Scientist: The target is lipid A biosynthesis lauroyl acyltransferase from Micromonosporaceae, possibly a single domain of it: MRDLEFLWKDVHSGGGGCPALYRTEGGYVVQGVKLDDETRQQLRQLADNEDGVFVPANVLDRLRELG

The starting antibody Fv, numbered sequentially along each chain, is: VH: QVQLVESGGGLVQPGGSLRLSCAASGFTFSDSVMSWVRQAPGKGLEWVSAIGKLGRVIYYADSVKGRFTISRDNSKNTLYLQMNSLRAEDTAVYYCARLLIEDLGGVAFGVWGQGTLVTVSS VL: QSALTQPASVSGSPGQSITISCTGTSSDVGNLYSVSWYQQHPGKAPKLMIYGDSKRPSGVSNRFSGSKSGNTASLTISGLQAGDEADYYCSSILDSVFYQVFGTGTKVEIK

Co-folded model of the target and the binder:
Amino acid sequence: MRDLEFLWKDVHSGGGGCPALYRTEGGYVVQGVKLDDETRQQLRQLADNEDGVFVPANVLDRLRELG
Amino acid sequence: QVQLVESGGGLVQPGGSLRLSCAASGFTFSDSVMSWVRQAPGKGLEWVSAIGKLGRVIYYADSVKGRFTISRDNSKNTLYLQMNSLRAEDTAVYYCARLLIEDLGGVAFGVWGQGTLVTVSS
Amino acid sequence: QSALTQPASVSGSPGQSITISCTGTSSDVGNLYSVSWYQQHPGKAPKLMIYGDSKRPSGVSNRFSGSKSGNTASLTISGLQAGDEADYYCSSILDSVFYQVFGTGTKVEIK
């Protein structure tokens, strides 16, 4: 189990269920929109226990601004 | 010692402008997220604005959006708040605050200045 | 404007324990995140007492403790002393750690 520290959600989302970024021990957890099959097939060497998600740029770009 | 010192407050008429400054010392200002928080006389704390360490991520309270501009000059260790189109409800003590961000420990305003009073009255 | 609701005042006798509540005020504030608590004596700047829901900064007495469940946070002051008489504010982040909202404030009175 990973304990998550919420950082922020997508600035363009209204209510619940939104792309978001969390900090956790040793890294980050990215909450994003599931990829369609065409996009997912472009991922490089996807393992059985891996997947990709889409997040708007603002979800990741704000990391540069943390102290 | 870690210190924040606000200046630039005073008496101004409605519709007027003021620029607040916050001089920082005793810590690496350029690595810090900074905020302005205000408190009207006899009232509670109200968050006003925040700015990321690079000055590119900026947030405003709805009550000031379009009228106030937060900025920073990292070479001078100074945070600014340009206040335009001032209204009576902007009357408050304005505090400069440093956001402390701890890995897996949350965020909080760990360092506060003494505040500078802005009075908007005809 | 968003606010967190606190009781206007709480009172206790020296040596007793008191608890101050802090609750989200709308359905848009589902859970509180990264709750902090501030003490403010008259004419002074706020002082951080609790951060990260329950952590104490260096120099803050262990008589102060924080907890959180869902959209409600609590600050407990045990062993009340005259110096604890002040205003107390909670704060939480909403959609970003860059944007925080304060509670309405609670006056603690010692009787």

Colleague: All structures and binding effects here are computed, not measured.

Scientist: The first design is heavy G105K with light I93L. The glycine grazes target E5, and the isoleucine rests on target F6. How do you rate the pair?

Colleague: Very harmful, by prediction. No reliable bound arrangement emerges. Lysine may crowd a turn that needs glycine, but either swap could be responsible. The starting design remains the running best.

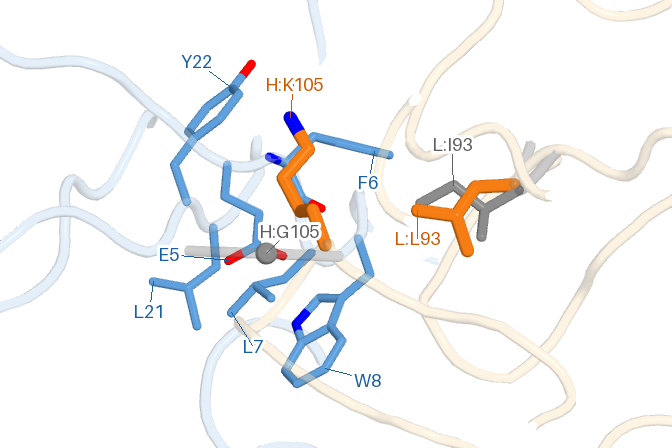
Heavy G105K and light I93L overlaid on the earlier pose, with old side chains gray, new ones orange and target residues, including E5 and F6, blue. These views use one predicted model apiece and draw its polar contacts as dashes; the discussion ignores those that don't recur across predictions.

Scientist: Light L94 brushes target F6, while light D95 meets target K9 through packing, a backbone hydrogen bond and a salt bridge. Does light L94F/D95T strengthen or weaken the complex?

Colleague: Neither, as modelled, so it isn't kept. Phenylalanine still only brushes F6. Threonine loses the salt bridge but retains the other contacts, suggesting that the charge pair is dispensable.

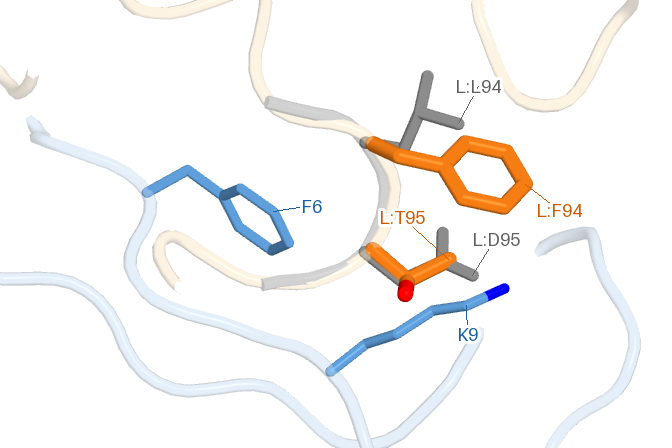
Light L94F/D95T beside target F6 and K9.

Scientist: Heavy R56 sits near the like charge of target R64, and its backbone hydrogen-bonds to target E65. Can you tell me whether heavy R56Y weakens or strengthens the grip?

Colleague: The predicted grip is essentially unchanged, and arginine stays. Tyrosine preserves the backbone bond and removes the positive charge, which apparently isn't enough to help.

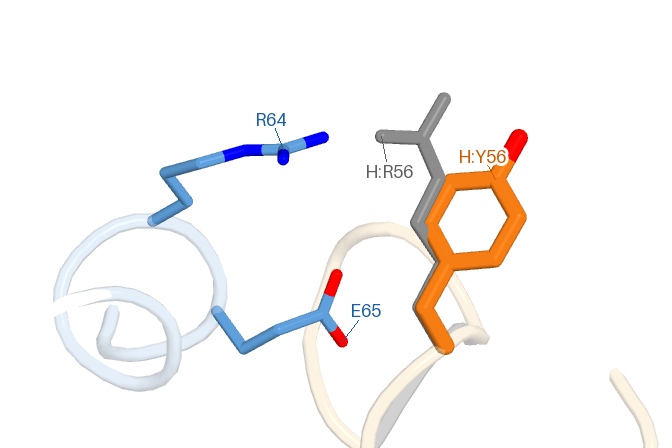
Heavy R56Y with target R64 and E65.

Scientist: Heavy V33 lies against target L66. Heavy K53 packs against target E65 and L66 and hydrogen-bonds to both. With heavy V33Y/K53A, is binding tightened or loosened?

Colleague: Greatly loosened in the prediction, with no dependable placement on the target. Tyrosine could be too bulky, or alanine could give up needed contacts. Both are dropped.

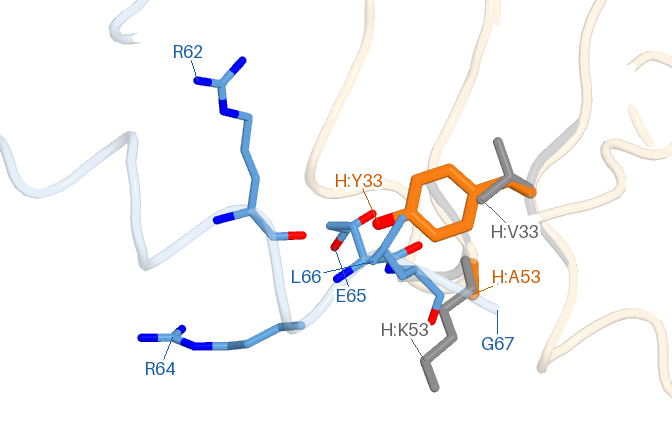
Heavy V33Y/K53A laid onto the earlier pose near target E65, L66 and G67.

Scientist: Rate heavy K53Q with light D95F/S96Y/F98K. On the target, the lysine holds E65 and L66, and the aspartate pairs with K9. The serine skims F6, L7, W8 and R62, and the phenylalanine packs against W8, E65 and L66.

Colleague: Strongly harmful is the expectation, and the running best stands. No convincing complex forms in the model, and four simultaneous swaps leave the cause open.

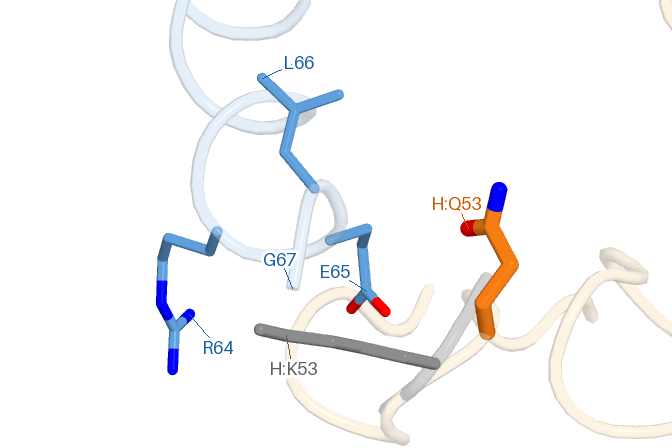
Heavy K53Q with target R64, E65, L66 and G67.

Scientist: Does heavy K53N alone, replacing that same lysine against target E65 and L66, strengthen or weaken the complex?

Colleague: It sharply weakens the predicted complex, so lysine stays. Asparagine may disturb the loop's hydrogen bonds to the end of the target helix, though there is no trustworthy structure to confirm that.

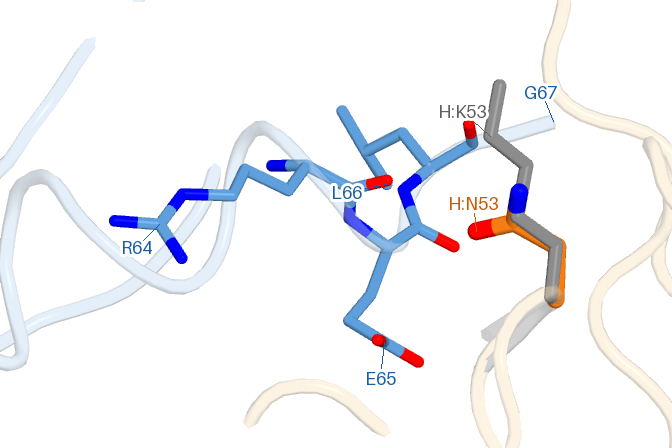
Heavy K53N superposed on the earlier pose beside target E65 and L66.

Scientist: Light F98K replaces the ring lying against target W8, E65 and L66. Is the grip weaker or stronger?

Colleague: Much weaker, as computed, with no settled binding geometry, and the swap is discarded. Lysine could in principle pair with E65, but a charge probably makes a poor substitute for a ring beside the hydrophobic W8 and L66.

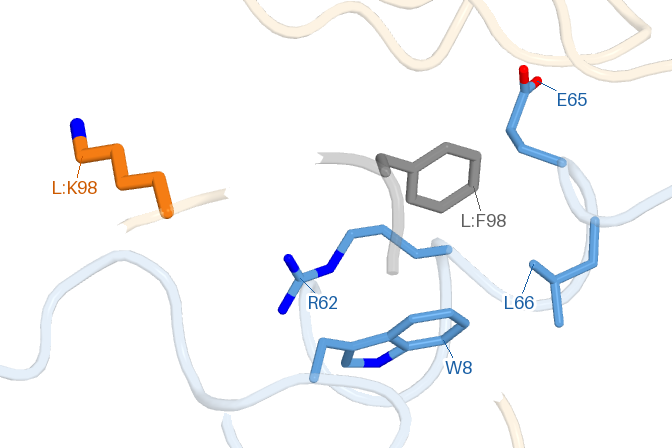
Light F98K on the earlier pose, among target W8, R62, E65 and L66.

Scientist: Light Y33 leans on target F6. With light Y33F, is binding tightened or loosened?

Colleague: Seemingly neither, going by the prediction, so the running best is unchanged. Phenylalanine meets F6 too, which suggests that this contact has no need of the hydroxyl.

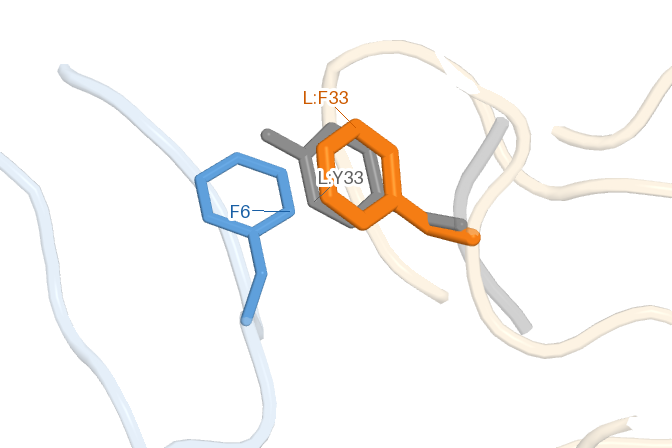
Light Y33F next to target F6.

Scientist: How do you rate heavy R56S/V107E with light D95G/V97I? Heavy R56 bonds to target E65, and heavy V107 has no lasting contact. Light D95 pairs with target K9, while light V97 bonds backbone to backbone with target L7 and packs against L7 and W8.

Colleague: Very harmful, the model indicates, and nothing is kept. It finds no credible docking. Glycine might slacken the light loop, or the new glutamate might be poorly accommodated, but no single swap can be blamed.

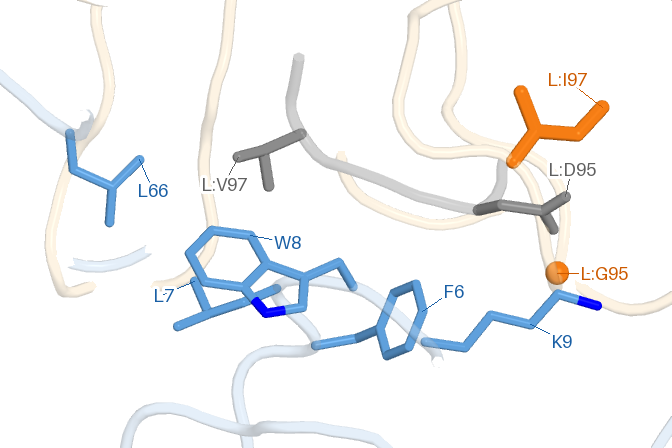
Light D95G/V97I overlaid on the earlier pose along target L7, W8 and K9.

Scientist: Heavy K53S changes the lysine that contacts target E65 and L66. Does it strengthen or weaken the complex?

Colleague: Neither, by prediction, and lysine is retained. Serine loses the packing but keeps the backbone bonds to E65, and its hydroxyl bonds to the E65 backbone. Preserving the hydrogen-bond geometry seems to matter more than length or charge, and asparagine may be unable to do so.

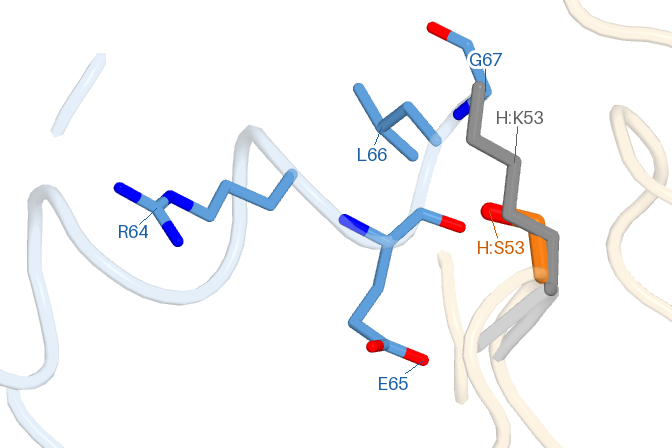
Heavy K53S near target E65, L66 and G67.

Scientist: Heavy K53L with light F98I alters that lysine and the ring against target W8, E65 and L66. Does the grip weaken or strengthen?

Colleague: The modelled grip weakens severely, with no well-defined complex, so neither is adopted. Leucine's side chain cannot hydrogen-bond and isoleucine lacks a flat aromatic face. Either loss might matter.

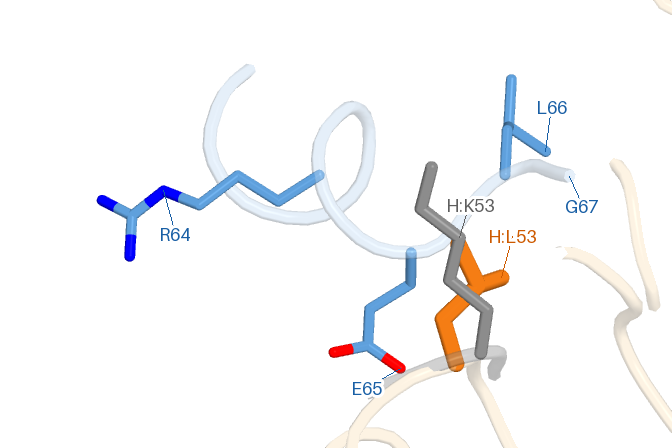
Heavy K53L placed on the earlier pose by target E65 and L66.

Scientist: Heavy V33 touches target L66. With heavy V33H, is binding tightened or loosened?

Colleague: Tightened, by the look of the prediction, and this becomes the running best. Histidine only grazes E65 and L66, but other contacts shift. Heavy K53 gains a bond to the target G67 backbone while losing its packing and its backbone-to-backbone bond with E65. The heavy E102 backbone bonds to target R23, and heavy L104 packs against target E5. The benefit may come from this resettling.

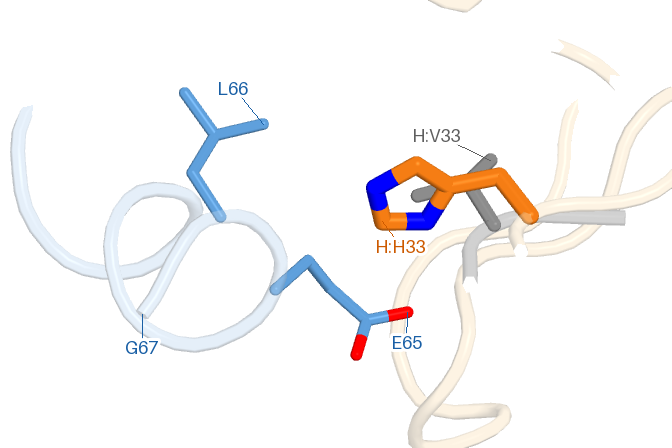
Heavy V33H with target E65, L66 and G67.

Scientist: On that background, rate heavy D103R with light Y33F. The aspartate packs and forms a salt bridge with target R23, close to the negative target E5. The tyrosine rests on target F6.

Colleague: Beneficial, as predicted, and both carry forward. Arginine still packs against R23 despite their like charges, and it bonds to the target T24 backbone. Phenylalanine stays on F6. The new bond and relief from E5 repulsion may outweigh the lost salt bridge. Light Y33F is neutral in the starting design, which hints at the arginine without isolating it.

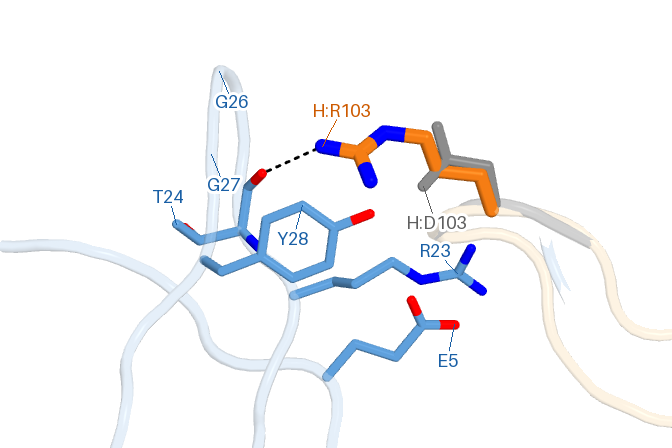
Heavy D103R among target E5, R23, T24 and G27.

Scientist: Does heavy V57A/Y59G/R103E/L104F strengthen or weaken the complex? On the target, the valine contacts R62 and E65, the tyrosine bonds to R62, and the arginine meets R23 and T24. The leucine packs against E5, R23 and T24, with a backbone bond to E5.

Colleague: It is expected to weaken it badly, and the running best holds. No reliable arrangement remains. Trimming two side chains at the helix while changing two at the strands may undermine both patches.

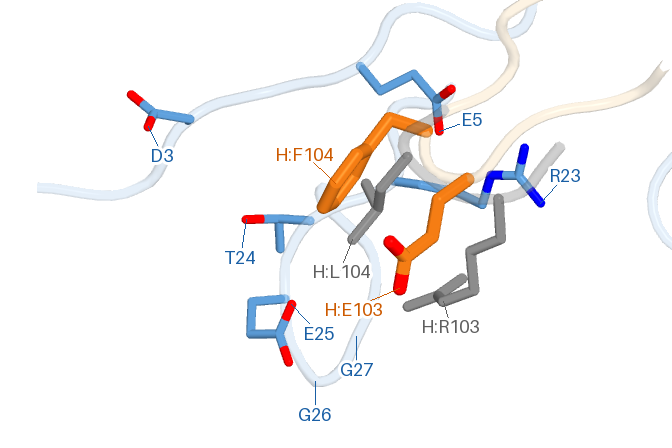
Heavy R103E/L104F laid over the earlier pose near target E5, R23 and T24.

Scientist: Take heavy R56S alone. The arginine is still near target R64, with its backbone bonded to target E65. Would you expect a weaker or stronger grip?

Colleague: Stronger, as computed, making this the running best. Serine keeps the backbone bond and adds a side-chain hydrogen bond to E65. Tyrosine also removes the charge, without a gain in the starting design, so the small, well-placed hydroxyl is the likelier explanation.

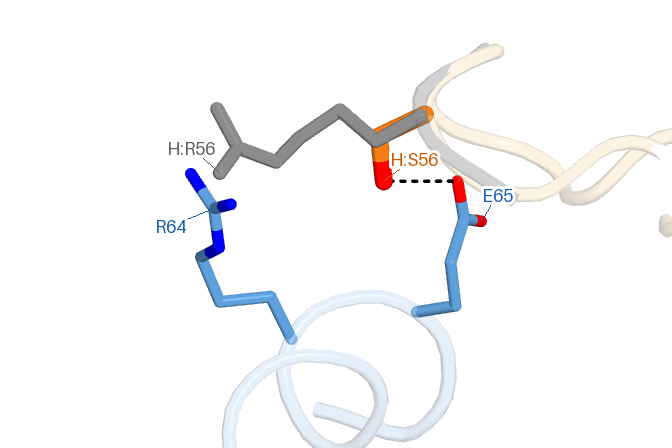
Heavy R56S beside target R64 and E65.

Scientist: Heavy E102 now only skims target E5 and R23, and light F33 lies on target F6. With heavy E102K and light F33N, is binding tightened or loosened?

Colleague: Apparently neither, in the model, so the running best stays. Lysine remains at the fringe, and asparagine makes no persistent contact. The contacts don't explain why losing the ring carries no net cost.

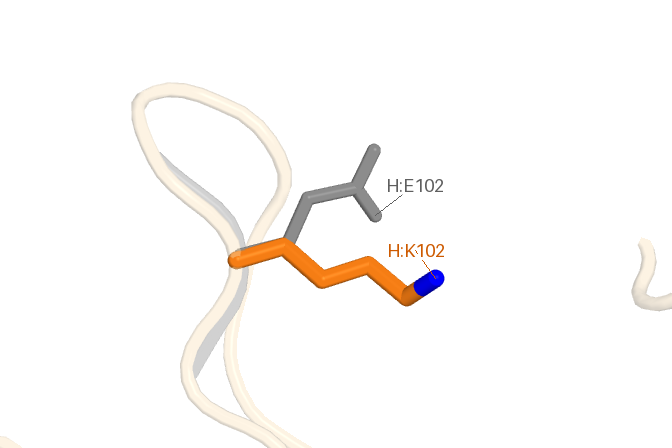
Heavy E102K, with no target residue near enough to draw.

Scientist: Heavy S56 bonds to target E65 through both backbone and side chain. How do you rate heavy S56F?

Colleague: Very harmful, according to the prediction, so serine stays. Phenylalanine keeps the backbone bond and packs against target D61, R64 and E65, but the hydroxyl's bond is gone. A nonpolar ring among charged residues probably repays that loss poorly.

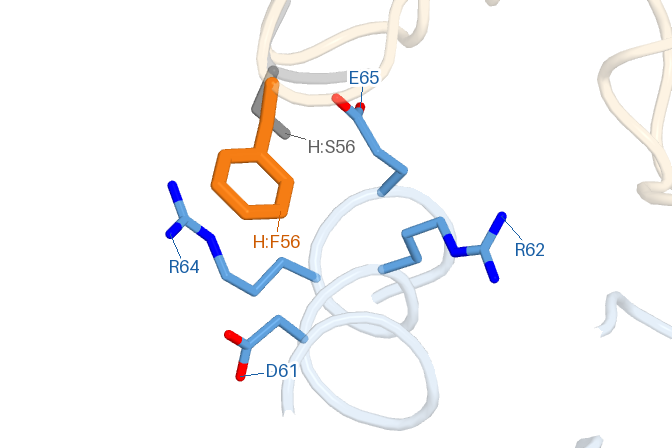
Heavy S56F with target D61, R62, R64 and E65.

Scientist: Does heavy E102K with light F33N/V97I/Y99D strengthen or weaken the complex? On the target, the glutamate grazes E5 and R23, the phenylalanine meets F6, and the valine lies along L7 and W8. The tyrosine has no stable contact.

Colleague: It strengthens the predicted complex, and all four swaps are kept. Light I97 retains valine's contacts and also reaches target L66. Light N33 and the backbones of heavy G105 and G106 bond to target E5, while light N31 replaces light I93 against target F6. Heavy K102 stays peripheral, and light D99 makes no lasting contact. Since heavy E102K with light F33N is neutral, the gain seems to need light V97I, Y99D or both, perhaps acting with that pair.

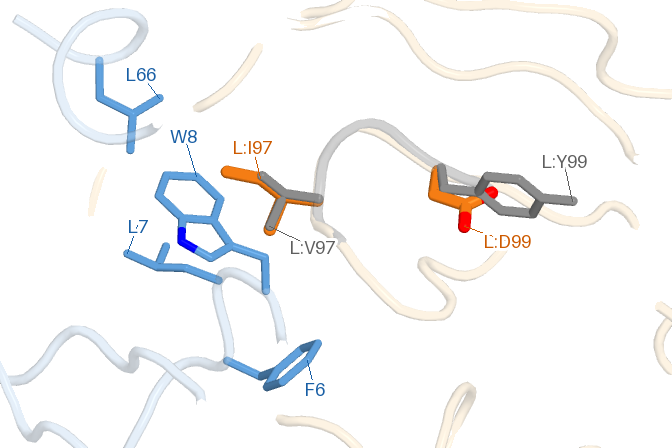
Light V97I/Y99D with target F6, L7, W8 and L66.

Scientist: Which design is best overall?

Colleague: That one, with predicted binding far better than the start's. It carries heavy V33H/R56S/E102K/D103R and light Y33N/V97I/Y99D: VH: QVQLVESGGGLVQPGGSLRLSCAASGFTFSDSHMSWVRQAPGKGLEWVSAIGKLGSVIYYADSVKGRFTISRDNSKNTLYLQMNSLRAEDTAVYYCARLLIKRLGGVAFGVWGQGTLVTVSS VL: QSALTQPASVSGSPGQSITISCTGTSSDVGNLNSVSWYQQHPGKAPKLMIYGDSKRPSGVSNRFSGSKSGNTASLTISGLQAGDEADYYCSSILDSIFDQVFGTGTKVEIK

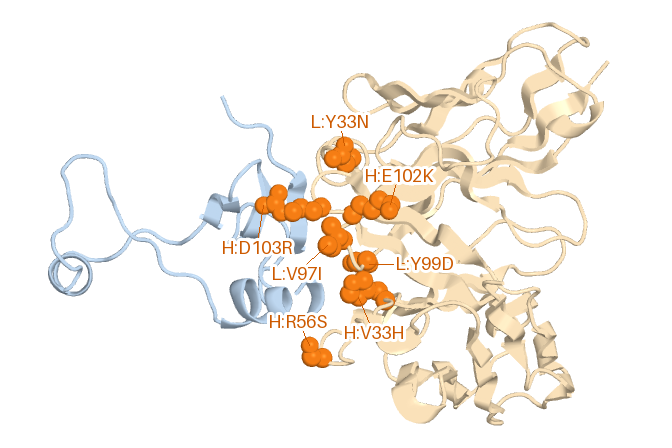
The whole final complex, with the target pale blue, the binder pale orange and side chains that differ from the start as orange spheres.

Scientist: What does this target want from a binder?

Colleague: At the target helix, the predictions favor surrounding E65 with backbone hydrogen bonds from heavy 53 to 57. That goes with a small hydroxyl at heavy 56, lysine or serine at heavy 53, and histidine at heavy 33. Heavy V57 and Y59 meet target R62, and hydrophobic heavy I101 and light I97 cover target L66.

Along the target strands, the favored design sets heavy R103 and L104 against R23 and T24, and offers E5 hydrogen bonds from light N33 and the backbone of heavy 104 to 106. Light 95 and 97 pair their backbones with target K9 and L7. Hydrogen bonds and fit appear to count for more than salt bridges.

The predictions argue against asparagine at heavy 53, phenylalanine at heavy 56, and lysine in place of the ring at light 98. Swaps seen only in losing combinations remain uncertain, since heavy R56S and light V97I both appear in one and also belong to the best design.